Changing a nanobody against the glycine cleavage system H protein of Crossiella

The target is the Crossiella glycine cleavage system H protein: MAVKDLYQELADVPDKFDYTADHAWIEFGEDTVKLGLTAPASRCLGTVRYLSLPPRGARLEAGERCGLIASIRLCSDLFAPVSGEVVEVNTEVLDDPSLLLCSNDSDVSWLVKVRLTAWPEHVLTPEEYRECVGSAFPSHAKD

The starting nanobody, numbered sequentially rather than by an antibody scheme: DVQLQASGGGSVQAGGSLRLSCVASQNISSFSHMGWYRQVPGSQRERVALIAGENGFYAGSVEGRFTISRDNAKNSIYLQMNNLKPEDSAVYYCRALSDGNYWGQGTQVTVSS

In silico complex, binder last:
Amino acid sequence: MAVKDLYQELADVPDKFDYTADHAWIEFGEDTVKLGLTAPASRCLGTVRYLSLPPRGARLEAGERCGLIASIRLCSDLFAPVSGEVVEVNTEVLDDPSLLLCSNDSDVSWLVKVRLTAWPEHVLTPEEYRECVGSAFPSHAKD
Amino acid sequence: DVQLQASGGGSVQAGGSLRLSCVASQNISSFSHMGWYRQVPGSQRERVALIAGENGFYAGSVEGRFTISRDNAKNSIYLQMNNLKPEDSAVYYCRALSDGNYWGQGTQVTVSS
């Protein structure tokens, strides 16, 4: 394992976010959280062609379907990573899904802002998410 | 480079109260959030409470009994733990998230029947 590969893992999962097992990063604000897709998830999807997000005012329940994402490689439901009320939707990403390529730039690639109603059951530290990604998205061969 | 110092643990009888404190080595007003985790030997560390801005969030097992609070002037957060139960016995850890992910040293809480 080269030093370059270690830097890629750290760049993929910055220490400045918390994470979910559904491959979202979480950035806390005063009243709300921003949610976006992690770099590993974005890399797995490739070029996103279509994105449907819950609208402003929607109530999310963790684990329930709340949207859709389709890329050249796959089409997948989006599941709510948290419970709360959607207070803002990033219309720039809806209009131009290529902004998801800036996956760790939370000012650009965020999807929704949510006012939480409960602490998310599956909040992961960066260390825990790196372990999760190693199992779920083996972008490199084992060994 | 944030250092966190947790304190206030101890032994109490069931139904008792304790207040944990966590002091940060720098200004906490810019932190994304701070919180408390706990760990029983042989188990994974579990989240207990989080504070972001003035909003506190709690695990279901402690909601209504624990209160997290923040004092920016003292660079501190607190966990007021009321109506303690034996299952609350654990090492409690303070955590801060800012430009990095920081953990304090633990403080032991022991609740006896």

Nothing here is measured experimentally; structures and binding effects alike are computational predictions.

Problem. With the starting nanobody as the reference, is N101D worth keeping?

Solution. Yes, predicted binding improves, and this mutant becomes the reference. The CDR3 residue stays against target P126 but loses contact with target D15 and a hydrogen bond to target E127. These losses do not explain the gain.

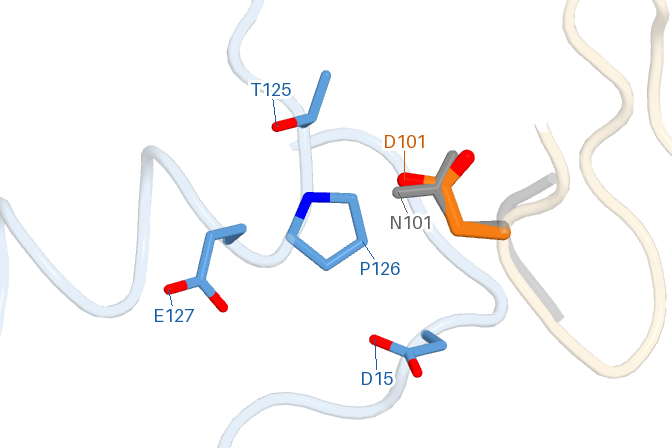
N101D near target D15, P126 and E127, with the old side chain gray, the new one orange and target residues blue. Here and below, any dashes link polar atoms that lie close in one sampled model; some don't hold up in repeat predictions, and the text doesn't count them.

Problem. Does A52I+N55D+R95I retain, exceed or fall short of the reference's binding?

Solution. It is predicted to fall far short, with no reliable pose. In the reference, binder A52 touches target F28, binder N55 hydrogen-bonds to the target E30 backbone, and binder R95 forms a salt bridge with target D18. Isoleucine cannot make that bridge, one plausible cause.

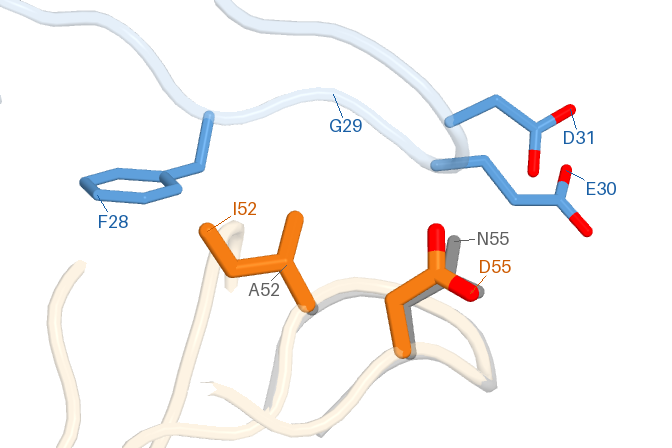
A52I+N55D laid onto the reference pose, near target F28 and E30.

Problem. Suppose F57M+S98G is introduced. What happens to binding?

Solution. It is expected to improve greatly, and both changes join the reference. In CDR2, M57 keeps target L116 and W119 and adds target A118 and P120, perhaps because flexible methionine follows this nonpolar surface well. Binder G98 only grazes the target, and binder S32 loses a hydrogen bond to the target F28 backbone. Neither change can be credited alone.

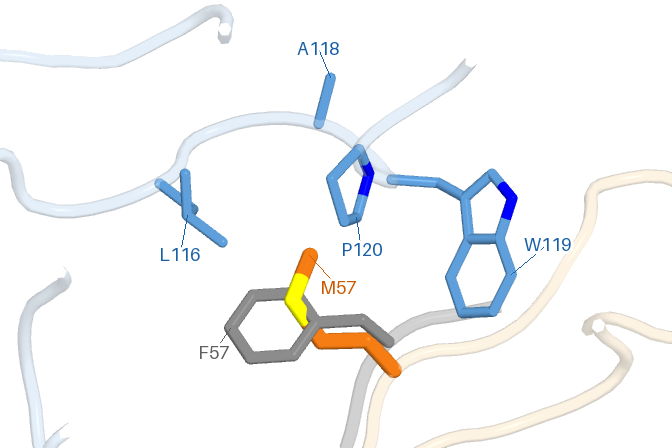
F57M beside target L116, A118, W119 and P120.

Problem. Does G53N make the binder less effective?

Solution. Yes, modelled binding is weaker. Asparagine in CDR2 rests against target E30, which glycine hardly reaches. Since added contact does not help, the loop may need glycine's backbone freedom.

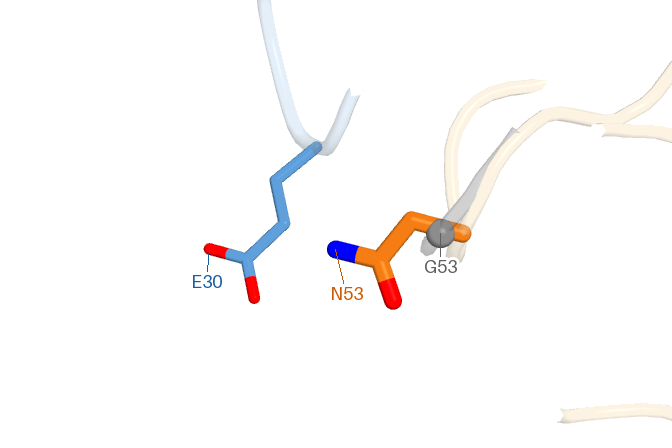
G53N beside target E30.

Problem. Would A52I+G53S+R95L be worth adopting?

Solution. No, predicted binding declines sharply, and no dependable complex emerges. Leucine cannot replace binder R95's salt bridge to target D18, though the CDR2 changes near target F28 and E30 may also contribute.

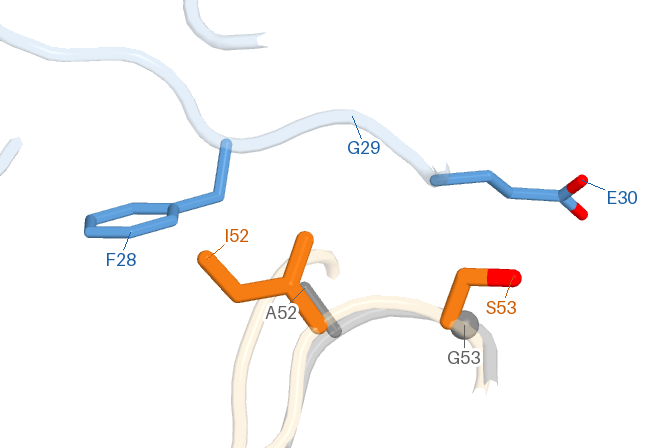
A52I+G53S laid onto the reference pose, near target F28, G29 and E30.

Problem. Does M57F+D101T match, exceed or fall short of the reference?

Solution. Its computed binding falls far short. Binder F57 loses target L116 and P120, while binder T101 hydrogen-bonds to the target D15 backbone but leaves target P126. Binder N55 and A59 also lose contacts, suggesting that CDR2 sits less snugly.

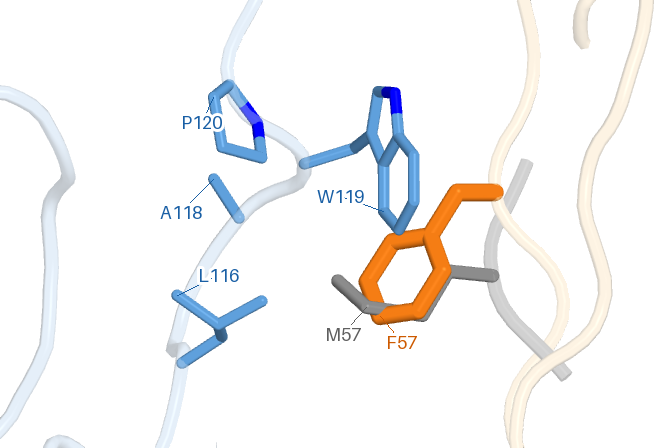
M57F beside target L116, A118, W119 and P120.

Problem. What happens to binding with G98R+G100K?

Solution. It is predicted to weaken greatly. In CDR3, R98 only brushes target K16, and K100 meets target D15 without a salt bridge, while binder D101 loses that contact. Replacing two glycines may distort the loop.

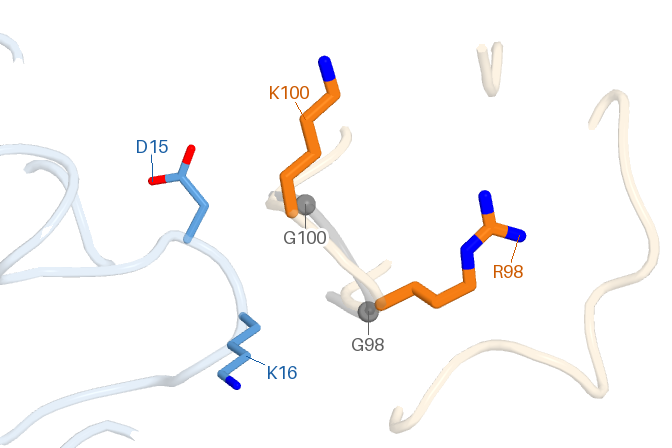
G98R+G100K near target D15 and K16.

Problem. Does G53N+Y58S+L97F render the binder less effective?

Solution. Yes, far less by prediction, and its placement is uncertain. G53N is already unfavorable alone. Binder Y58 scarcely contacts target W119, whereas binder L97 lies against target K16 and F17, where a rigid ring may fit poorly.

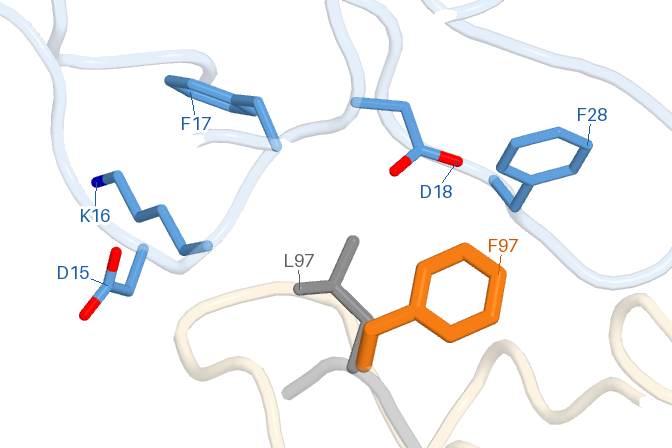
L97F laid onto the reference pose, near target K16 and F17.

Problem. If Y58F+G98P were adopted, would it be worth keeping?

Solution. No, computed binding drops steeply, without a trustworthy pose. Both original residues only skim the target, so contacts explain little. Proline may restrict CDR3, or the lost tyrosine hydroxyl may matter within the binder.

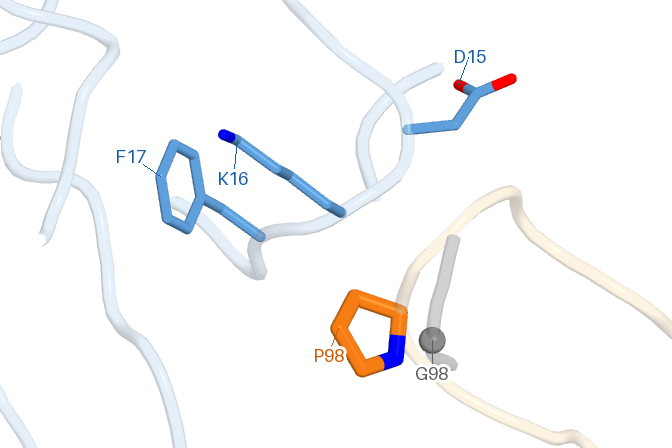
G98P laid onto the reference pose, near target D15, K16 and F17.

Problem. Does Y58W retain, exceed or fall short of the reference's binding?

Solution. It is predicted to fall short. The large CDR2 ring reaches target F28, D31, T32, L116 and W119 and hydrogen-bonds to the target G29 backbone. However, binder M57 loses target L116 and W119, so the new contacts seem to displace more useful ones.

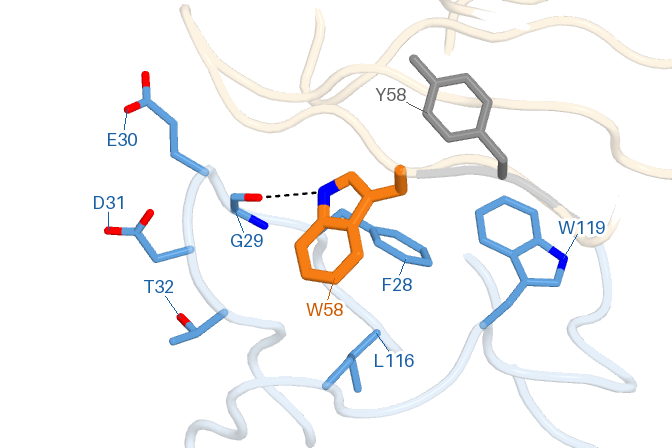
Y58W near target F28, G29, L116 and W119, with the old binder laid onto the new pose.

Problem. Suppose A52Q+N55K+M57F is introduced. How does binding respond?

Solution. Little change is expected, and the reference stays. Binder Q52 gains hydrogen bonds to the backbone of target G29 and T32, binder K55 shifts its hydrogen bond from target E30 to the target L116 backbone, and binder F57 loses target P120. Gains and losses may cancel.

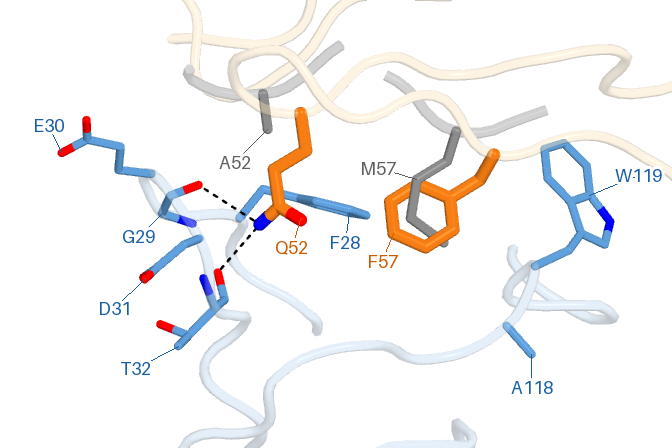
A52Q+M57F near target F28, G29, T32 and W119.

Problem. Does S32K+M57L make the binder less effective?

Solution. Yes, modelled binding is much weaker. K32 in CDR1 gains a salt bridge with target E27, but binder R47 loses its bridge to target D18. Binder L57 keeps only target W119, suggesting that branched leucine lacks methionine's reach.

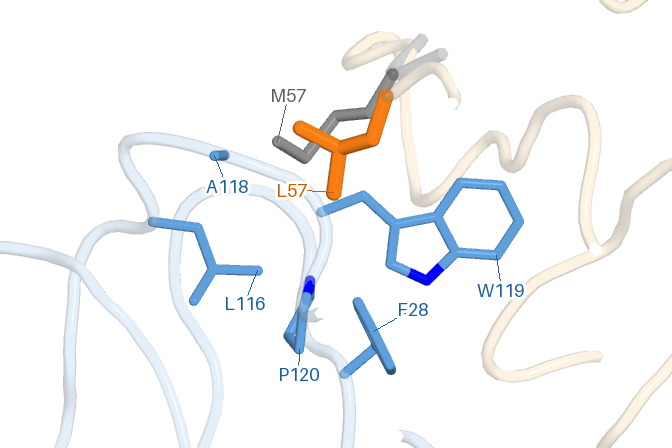
M57L beside target L116, A118, W119 and P120.

Problem. Is N55T+M57F+D101N worth keeping?

Solution. No, predicted binding declines greatly. Binder T55 loses the hydrogen bond to target E30, binder F57 loses target L116 and P120, and binder R47 loses its salt bridge. Hydrogen bonds from binder N101 and W103 to target E127 apparently cannot compensate.

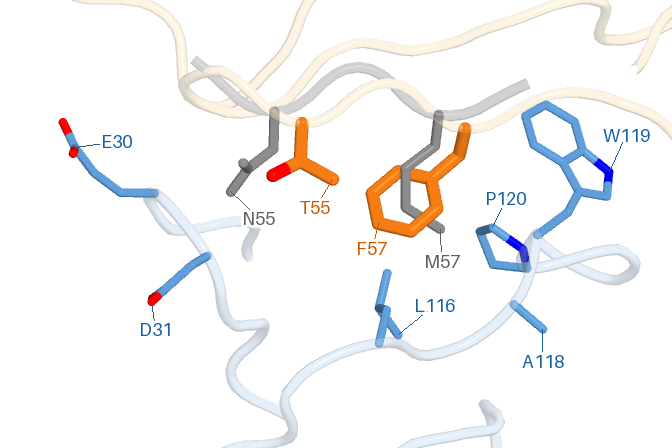
N55T+M57F near target E30, L116, W119 and P120.

Problem. Does L50S match, exceed or fall short of the reference?

Solution. Its computed binding falls far short. L50 in CDR2 spans target F28, W119 and P120, whereas small, polar serine reaches only W119. Binder M57 and A59 lose contacts too, so leucine probably anchors this hydrophobic cluster.

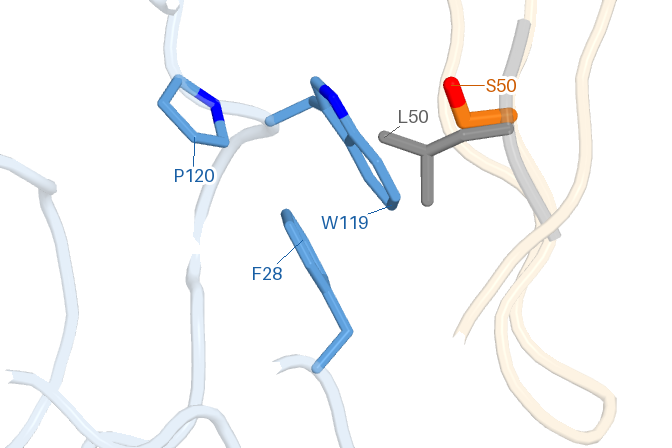
L50S beside target F28, W119 and P120.

Problem. What would G53T+L97W+G100V do to binding?

Solution. It is expected to weaken severely, with no convincing bound arrangement. Tryptophan may crowd target K16 and F17, and branched residues replacing glycines near target E30 and D15 may strain the loops. These effects cannot be separated.

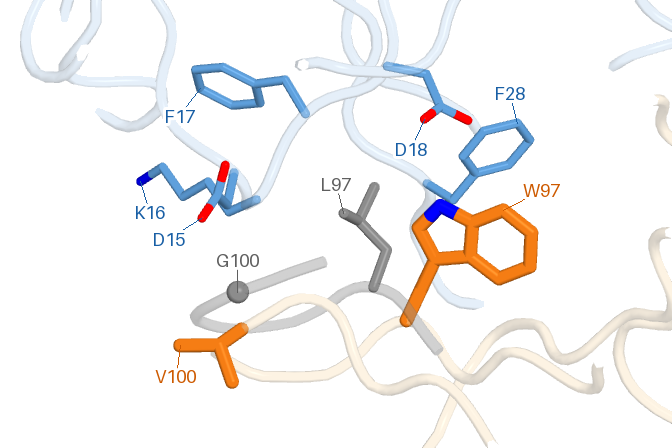
L97W+G100V near target D15, K16 and F17.

Problem. Does H33Q+A52F+A59V render the binder less effective?

Solution. No, it is predicted to be more effective and becomes the reference. Q33 in CDR1 preserves a hydrogen bond to target D18 and contact with target F28, and binder V59 stays on target W119. Binder F52 extends from target F28 to D31 and L116, plausibly filling space that alanine leaves empty, though this mutant alone cannot assign credit.

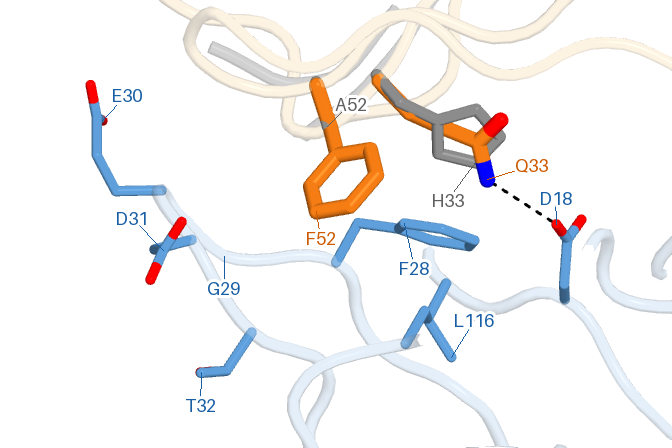
H33Q+A52F near target D18, F28, D31 and L116.

Problem. Would G53V+R95K be worth adopting?

Solution. No, modelled binding falls sharply, and the pose is unresolved. Lysine keeps the charge but may miss arginine's geometry against target D18. Alternatively, losing binder G53 may be responsible.

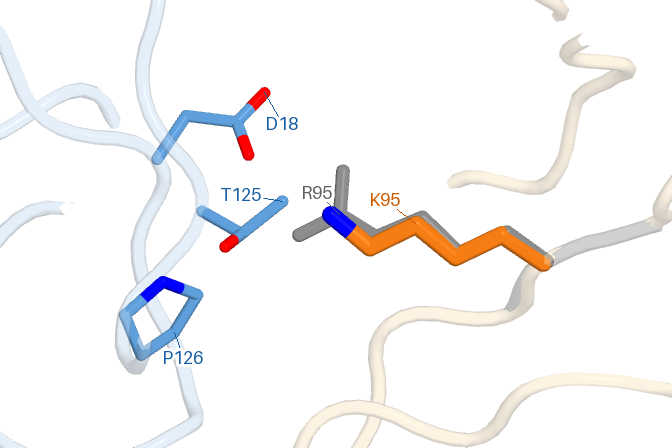
R95K laid onto the reference pose, near target D18, T125 and P126.

Problem. Does F52N retain, exceed or fall short of the reference's binding?

Solution. It is predicted to fall far short. Binder N52 keeps target F28 and hydrogen-bonds to the target G29 backbone, but loses target D31 and L116. This isolated change suggests that the ring's broad packing outweighs the new bond.

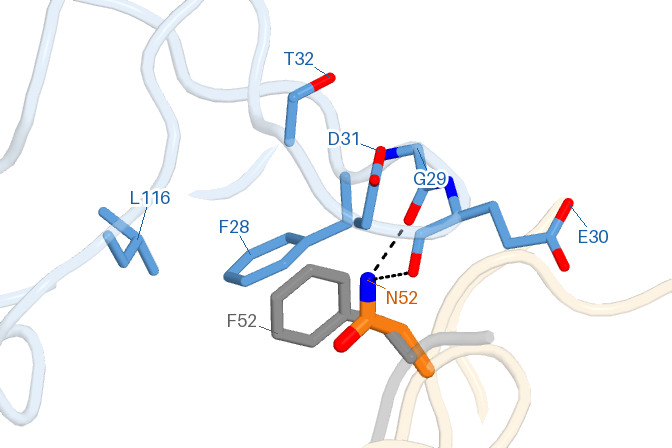
F52N beside target F28, G29, D31 and L116.

The best design overall carries H33Q+A52F+F57M+A59V+S98G+N101D and is predicted to bind far better than the start, through a confidently modelled interface.

Its sequence is: DVQLQASGGGSVQAGGSLRLSCVASQNISSFSQMGWYRQVPGSQRERVALIFGENGMYVGSVEGRFTISRDNAKNSIYLQMNNLKPEDSAVYYCRALGDGDYWGQGTQVTVSS

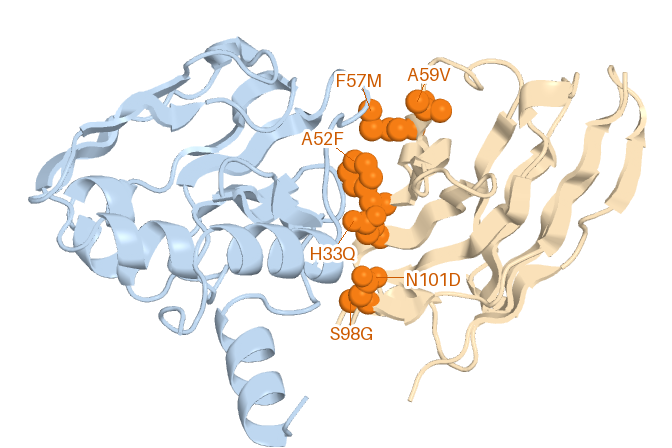
The final complex, target pale blue and binder pale orange, with side chains that differ from the start as orange spheres.

The predictions favor a binder that covers target F28, L116, A118, W119 and P120 with nonpolar CDR2 side chains: leucine at 50, phenylalanine at 52 and flexible methionine at 57, with valine accepted at 59. Around this patch, they favor binder R47 and R95 pairing with target D18, hydrogen-bonding side chains at binder 33 and 55, binder L97 against target K16 and F17, and aspartate over asparagine at binder 101.

They disfavor small polar replacements for binder L50 or F52, and tryptophan at binder 58. Every mutant replacing binder G53, R95, L97, G98 or G100 also has weaker predicted binding, although only G53 is changed alone. Extra contacts are generally not favored when they cost the existing hydrophobic packing.